Mutating a nanobody against Bacillus anthracis pXO2-32

The target is the uncharacterized Bacillus anthracis protein pXO2-32: CGGSSVPYKKDDTYKDSKDNFITITAENEWRVKGSQNSEANYKVESTEYKGDSHSVVAISVKEKINGSDPLLVVNDYHYYILSPRENGFSLTPIGTSHPNSAQWKEFQEGFKGANDKEEFLKKEVANVNKQNIFKKTN

The starting binder is a 125-residue nanobody: EVQLLESGGGEVQPGGSLRLSCAASGFTFSDYVMSWYRQAPGKQREWVSTIFSDGRTNYAESVKGRFTISRDNAKNTLYLQMSSLRAEDTAVYYCAKLDIVEIVLGIYEIKEVYWGQGTLVTVKP

Backbone model:
């Protein structure tokens, strides 16, 4: 069952165009260092919302390392479509875990009703005009 | 035009309590992240607390457990309830509207801060 693992190797490091860094620290954990000098350990959990190559992950701050960021909130889940790329991956935001988030609920219903799960996920990625592209640095 | 007007500052004894208010106008208050900052004489302005539009809150370690941020969206008012005040809490307190954009993973970039005029809190020895 693929729900318990993220396919990226421990200690691999990725960077986006804004100098946010992700280091894979464990199967379900990332160390994230943001451009605002914030740093935290994140939980990265698989969800049932998967296609052949695209999947939804639930990502939240587990604990802060450098805790002066006024906007970084522990245990606030964010849902992303994780999409593979040539030398990395992208994250496409699709809502939050805040109870009854309309965006997230709408996504869940659309996914459950879709005949082709992978195509649904690809369409959602194409329709969102902000994606974060992470390229492997090592 | 964004307008933020703080009130409720004054002199208090150590261990005392004070409630600050910030009246907001010129924007849809309920849509924005709001914060309190403070500046002690001769020091840089520092973050105190943040409240998100959905009510989630965050606090600087130095005030956690003693200060409570809240908002009343119907009255367009931000509050800071301060208790167990100490001499190091003496500062001008500023209400702030934060224009932010999410970068990724709940990491936000602050694009602009709109400041109020400030209200002085003095904790007497």
């Amino acid at each position: 069952c693929g729900g318990s693992s993220v396919p990226y190797k421990k200690d691999d490091t990725y960077k986006d165009s804004k100098d946010n860094f992700i280091t894979i620290t464990a199967e379900n954990e990332w160390r994230v260092k943001g451009s605002q000098n914030s740093e935290a350990n994140y939980k990265v959990e698989s969800t049932e919302y998967k296609g052949d190559s695209h999947s939804v992950v639930a990502i939240s701050v587990k604990e802060k390392i450098n805790g002066s960021d006024p906007l970084l909130v522990v245990n606030d889940y964010h849902y992303y479509i994780l999409s593979p790329r040539e030398n990395g991956f992208s994250l496409t935001p699709i809502g939050t875990s805040h109870p009854n988030s309309a965006q997230w609920k709408e996504f869940q219903e659309g996914f459950k009703g879709a005949n082709d799960k992978e195509e649904f996920l690809k369409k959602e990625v194409a329709n969102v005009n902000k994606q974060n592209i992470f390229k492997k640095t090592n | 035009e964004v307008q933020l007007l703080e009130s409720g500052g004054g002199e208090v004894q150590p261990g005392g309590s004070l409630r600050l208010s910030c009246a907001a106008s010129g924007f849809t208050f309920s849509d924005y992240v709001m914060s309190w900052y403070r500046q002690a004489p001769g020091k840089q302005r520092e973050w105190v607390s943040t409240i998100f539009s959905d009510g989630r809150t965050n606090y600087a370690e130095s005030v956690k457990g003693r200060f409570t941020i809240s908002r009343d969206n119907a009255k367009n008012t931000l509050y800071l309830q301060m208790s167990s005040l100490r001499a190091e809490d003496t500062a001008v307190y500023y209400c702030a509207k934060l224009d932010i954009v999410e970068i990724v993973l709940g990491i936000y970039e602050i694009k602009e801060v709109y400041w109020g005029q400030g209200t002085l809190v003095t904790v007497k020895p």

Numbering is sequential along each chain, with no antibody scheme applied. All structures and outcomes here are computed predictions that have not been tested experimentally.

The site has two parts. The target's strands present a largely hydrophobic patch, including Ile22, Val32, Tyr42, Ile59, Tyr80 and Leu91, which receives Leu105 from the binder's CDR3 loop. A target loop carrying Pro70, Leu71, Leu72 and Val73 meets the binder's CDR2, its framework Trp47 and the flanks of CDR3. Each candidate is made from, and compared with, the best design so far, called the parent sequence.

Mutating Asp54 to Asn and Asn58 to Tyr, both in CDR2, leaves the nanobody a weaker predicted binder. Asn58 normally hydrogen bonds to target Lys64 and the backbone of Pro70 and Leu72, while Asp54 only grazes target His98. The candidate cannot be placed reliably. A bulky ring probably cannot reproduce the small amide's bonds, though this pair alone cannot separate the two mutations.

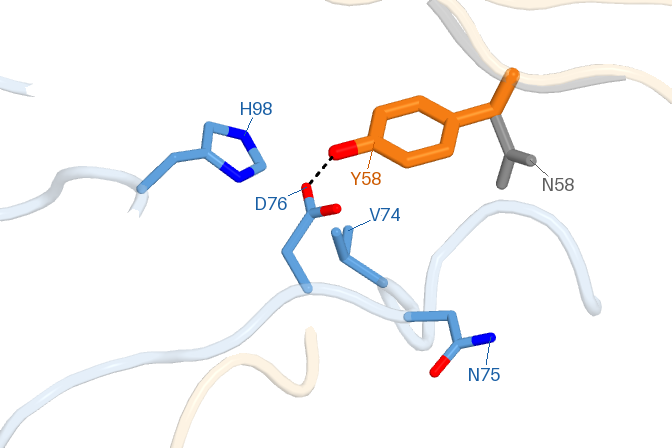
Asn58 to Tyr, with the old binder laid onto the new pose, the old side chain gray, the new one orange, and target Val74, Asn75, Asp76 and His98 blue. Throughout, dashed lines are the polar contacts of just the one model drawn; a bond that most other predictions lack is treated as absent in the text.

With Asp54 to Asn alone, the complex is predicted to form about as readily, and the parent sequence stays. The neutral amide rests against target His98 and hydrogen bonds to Asp76, but binder Arg56 loses its salt bridge to that aspartate. This looks like an even trade, and it points to Tyr58 as the previous candidate's problem.

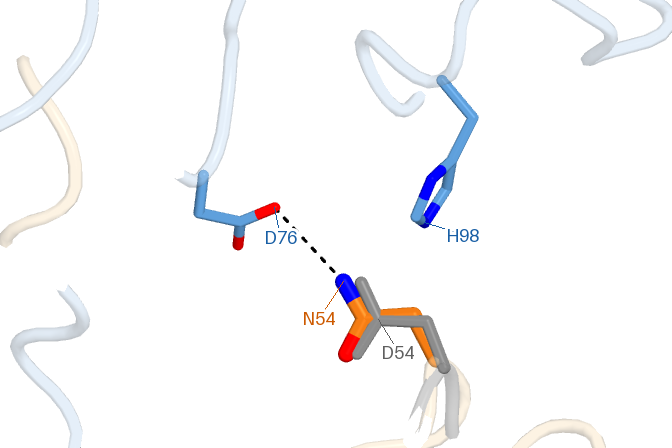
Asp54 to Asn near target Asp76 and His98, with the old binder overlaid on the new pose.

Owing to Tyr108 to Leu in CDR3, the modelled complex probably weakens. Tyr108 lies against target Leu71, and the leucine version has no dependable pose. Hydrophobicity alone may not replace the broad ring.

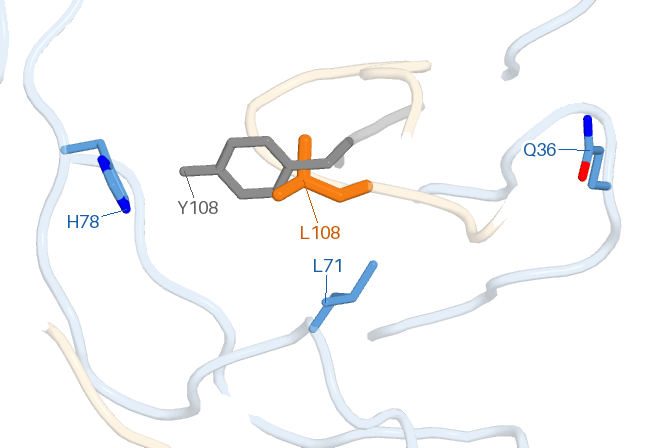
Tyr108 to Leu, with target Gln36, Leu71 and His78.

In predicted binding, Val104 to Ile with Val113 to Ile puts the candidate on par with the parent sequence, and neither CDR3 mutation is kept. The pose shifts, and residue 104 retains target Asn20 and Phe134 while exchanging Tyr80 and Asn132 for Val32 and a backbone hydrogen bond to Tyr42. Residue 113 has no steady target contact in either form.

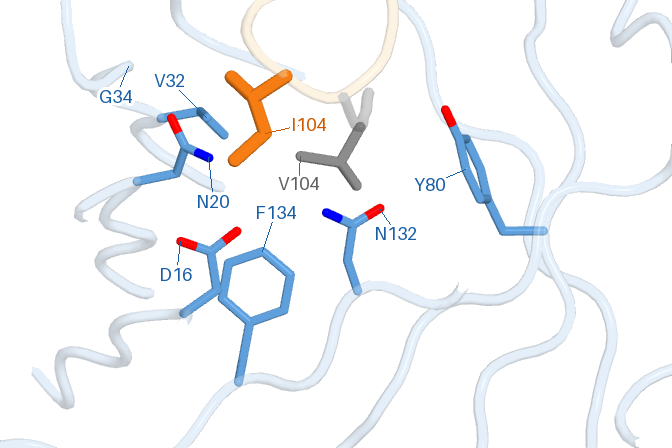
Val104 to Ile, with target Asn20, Val32, Tyr80, Asn132 and Phe134.

From what the model says, Ile103 to Leu in CDR3 likely has no effect on binding, so it is set aside. Both residues hydrogen bond to target Asn132 through their backbone, which may be why the side chain's branching matters little here.

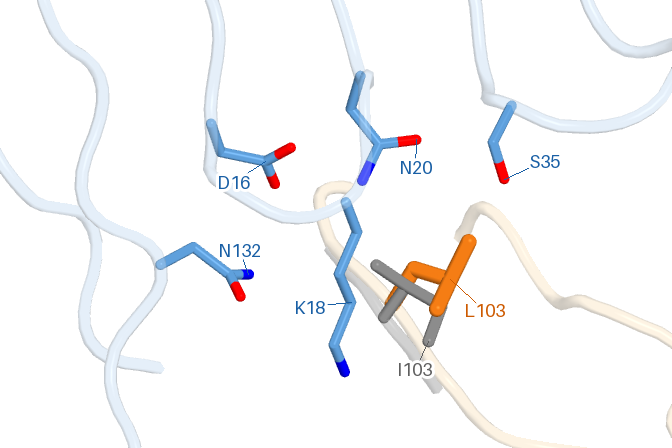
Ile103 to Leu, with target Lys18, Asn20 and Asn132.

Val104 to Leu leaves a binder that is expected to be weaker. Valine sits among target Asn20, Tyr80, Asn132 and Phe134, whereas the mutant has no trustworthy placement. Since isoleucine is tolerated, this position may prefer a side chain that branches next to the backbone.

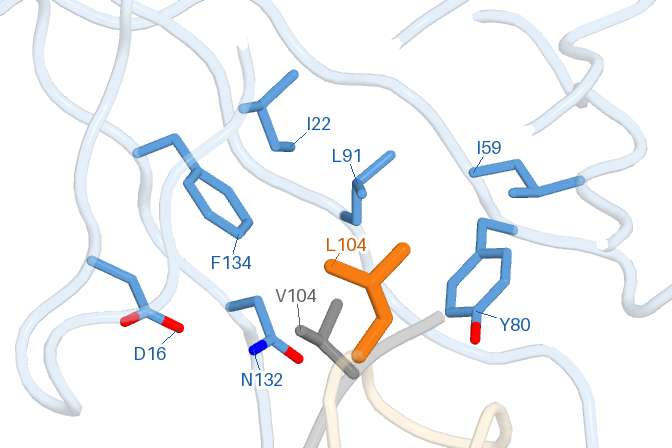
Val104 to Leu, with target Ile22, Tyr80, Asn132 and Phe134.

Upon mutating Asn58 to Asp, the complex is predicted to form less readily, and its geometry becomes uncertain. Aspartate is about the same size but lacks the amide hydrogens that can bond to the backbone carbonyls of target Pro70 and Leu72. Together with the tyrosine result, this suggests that the amide itself matters.

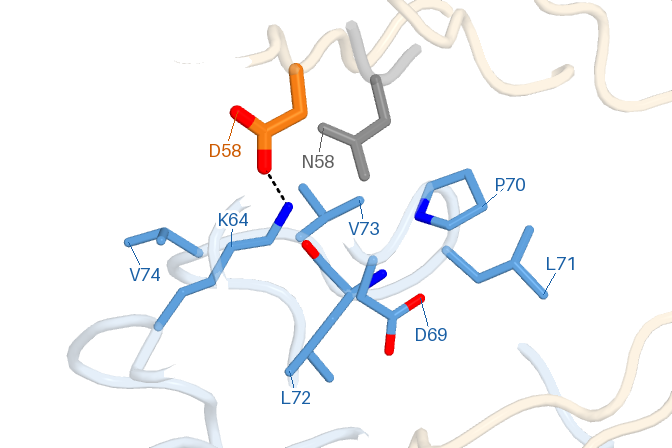
Asn58 to Asp, with target Lys64, Asp69, Pro70 and Leu72.

With Asp54 to Asn and Leu105 to Val, the modelled complex holds about as well as before, and the parent sequence is unchanged. Residue 54 still only brushes target His98. The shorter Val105 gives up most of the hydrophobic patch and lies along target Asp76, Tyr77, His78 and Tyr80. Its backbone still hydrogen bonds to target Tyr42 and Tyr80, and binder Ile103 gains contact with target Asn132 and Phe134, which may compensate.

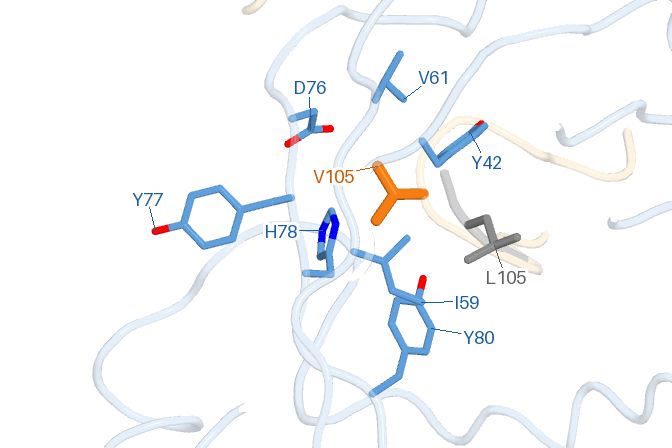
Leu105 to Val, with target Tyr42, Asp76, Tyr77, His78 and Tyr80.

Thr50 to Ile with Phe52 to Tyr, both in CDR2, makes the candidate inferior to the parent sequence in predicted binding. Thr50 hydrogen bonds to the backbone of target Pro70, and Phe52 covers target Leu71 and Val73. No reliable pose emerges. Either removing a hydroxyl at 50 or adding one to the nonpolar contact at 52 could be responsible.

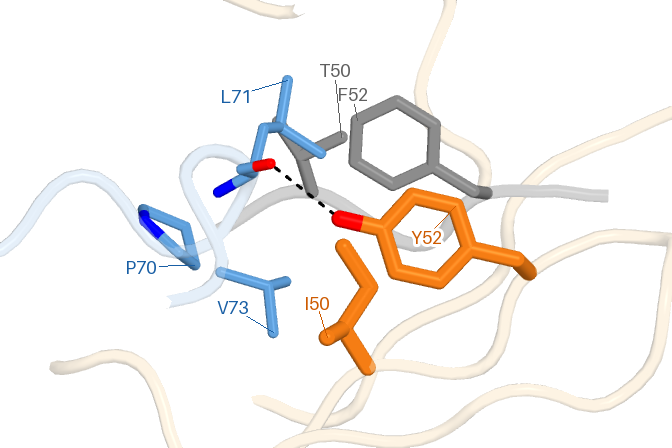
Thr50 to Ile and Phe52 to Tyr, with target Pro70, Leu71 and Val73.

According to the model, Phe52 to Ile likely diminishes binding. The candidate cannot be positioned with confidence, but a smaller, branched side chain plausibly covers target Leu71 and Val73 less well than the flat phenyl ring.

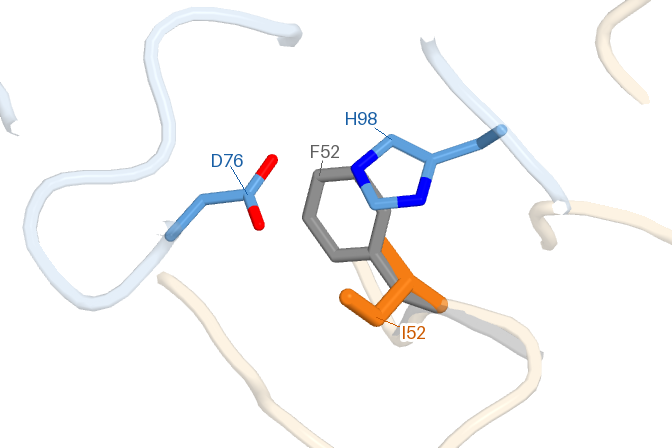
Phe52 to Ile, with target Asp76 and His98 and the old binder overlaid on the new pose.

Ile107 to Leu in CDR3 leaves the nanobody a far stronger predicted binder, and this becomes the parent sequence. Isoleucine only skims target Asn20, Val32, Gly34 and Tyr42. In a shifted pose, leucine settles against target Ser38, Ala40, Val61 and Lys64, and the backbone of binder Val104 gains a hydrogen bond to target Tyr42. Moving the branch point outward may let the loop seat better, outweighing lost hydrogen bonds such as the one from binder Glu102 to target Tyr80.

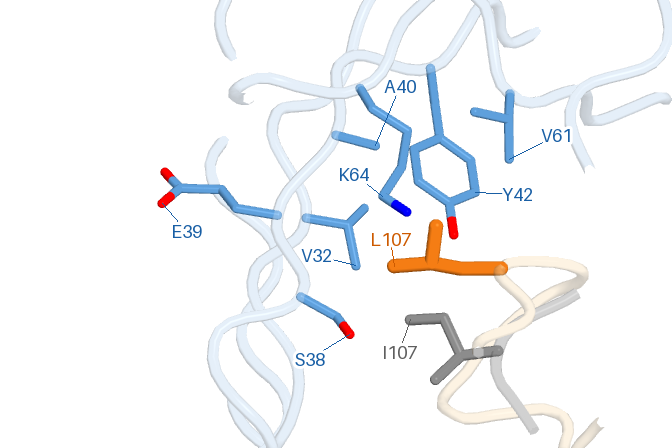
Ile107 to Leu, with target Ser38, Ala40, Tyr42, Val61 and Lys64.

Owing to Gly106 to Thr in CDR3, the computed complex weakens. Threonine makes firmer contact with target His78 and Tyr80 than glycine does, but binder Leu105 loses its packing against target Tyr42, and binder Leu107 leaves target Ala40. The added side chain seems to displace its neighbors, so new contacts need not mean a better design.

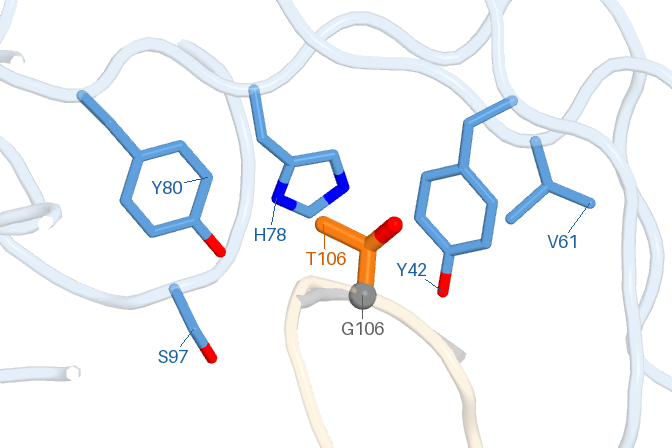
Gly106 to Thr, with target Tyr42, Val61, His78 and Tyr80.

In terms of predicted binding, Glu102 to Tyr with Ile103 to Leu makes the candidate superior to the parent sequence, and both are carried forward. The pose shifts again. Residue 102 swaps a faint contact with target Tyr80 for one with Lys130, and residue 103 leaves target Gly34 and Ser38 to graze Asn20. Elsewhere, binder Asn58 gains a hydrogen bond to the backbone of target Pro70, and binder Trp47 reaches target Asp69. The mutated residues' own contacts do not explain the gain. Leu103 alone is neutral in the earlier background, but that does not isolate either mutation in this one.

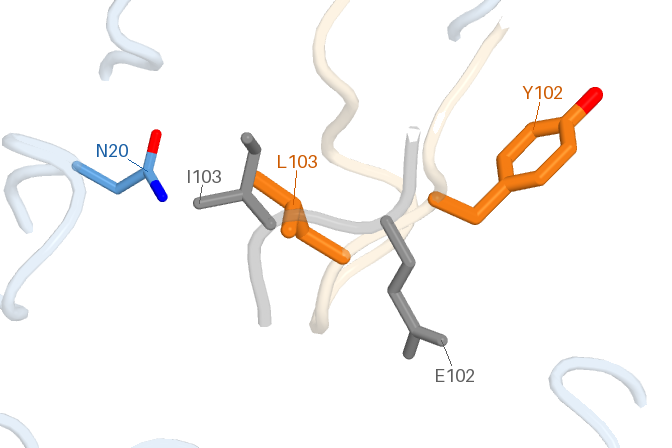
Glu102 to Tyr and Ile103 to Leu, with target Asn20 and the old binder overlaid on the new pose.

The model suggests that Ile100 to Val in CDR3 likely enhances binding, and the mutation joins the parent sequence. Removing one carbon reduces a steady contact with target Leu71 to a marginal one, and binder Tyr108 loses a hydrogen bond to target Asp69. These losses leave the improvement unexplained.

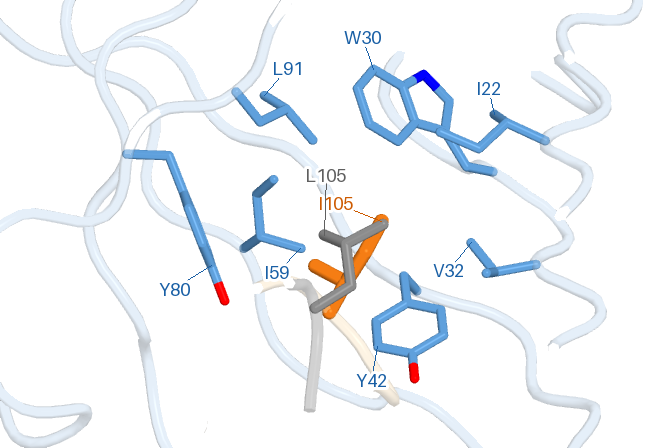
Ile100 to Val beside target Leu71.

Leu105 to Ile leaves a far weaker predicted binder. Leucine reaches target Ile22, Val32, Tyr42, Ile59, Tyr80 and Leu91, while its isomer yields no credible pose. Shape presumably matters, but branching near the backbone cannot be the whole reason, since valine is tolerated alongside Asn54 in the starting background.

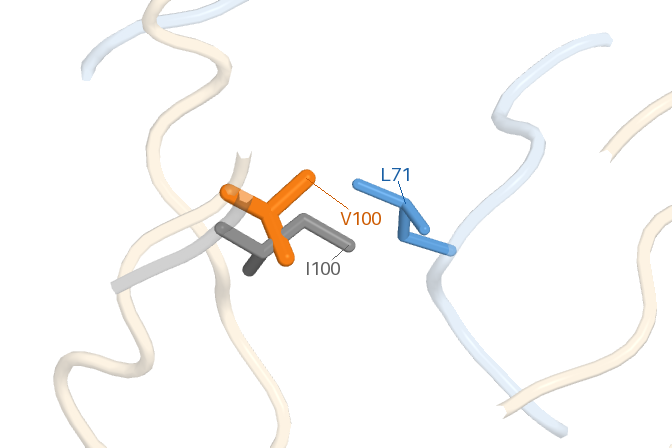
Leu105 to Ile, with target Ile22, Val32, Tyr42, Ile59, Tyr80 and Leu91.

Upon mutating Leu105 to Tyr, the complex is predicted to form far less readily. The ring lies against target Val61, Asp76, His78 and Tyr80 and makes hydrogen bonds to Asp76 and the Val73 backbone. However, most of the hydrophobic patch and the backbone bond to target Tyr42 are lost. Tyrosine is probably too large and polar for leucine's place.

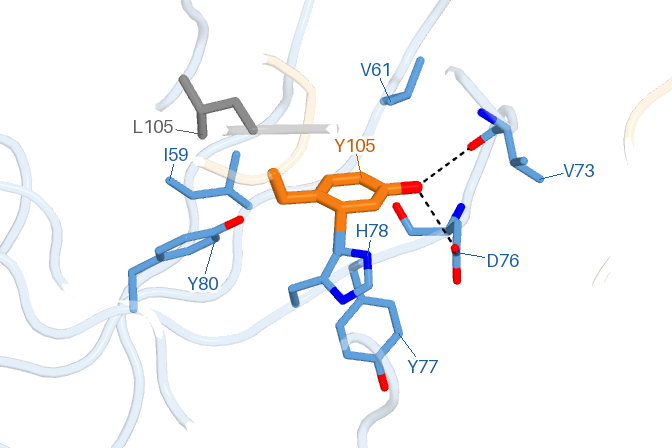
Leu105 to Tyr, with target Val61, Val73, Asp76, His78 and Tyr80.

The best design overall carries Ile100 to Val, Glu102 to Tyr, Ile103 to Leu and Ile107 to Leu, and is predicted to bind far better than the start: EVQLLESGGGEVQPGGSLRLSCAASGFTFSDYVMSWYRQAPGKQREWVSTIFSDGRTNYAESVKGRFTISRDNAKNTLYLQMSSLRAEDTAVYYCAKLDVVYLVLGLYEIKEVYWGQGTLVTVKP

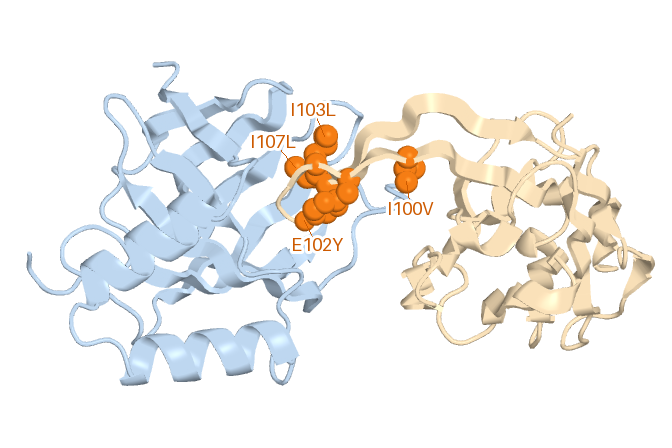
The final complex, with the target pale blue, the binder pale orange and the side chains that differ from the start as orange spheres.

On the target's strands, the predictions favor a binder with Leu105 in the hydrophobic patch and its backbone bonded to target Tyr42 and Tyr80. Around it, they favor valine or isoleucine at 104, glycine at 106 and especially leucine at 107, which ends up against target Asn20 and Gly34. Binder Val100 and the Tyr102 and Leu103 pair also help, for less clear reasons.

Along the target's loop, they favor keeping binder Thr50 and Asn58 as hydrogen bond partners for the backbone, with the rings of binder Trp47, Phe52 and probably Tyr108 covering target Pro70, Leu71 and Val73. They argue against replacing the amide at binder position 58, and against isoleucine at 52, leucine at 104, threonine at 106 and, most strongly, isoleucine or tyrosine at 105. Against this target, side chain shape appears to count enough that leucine and isoleucine should not be assumed interchangeable.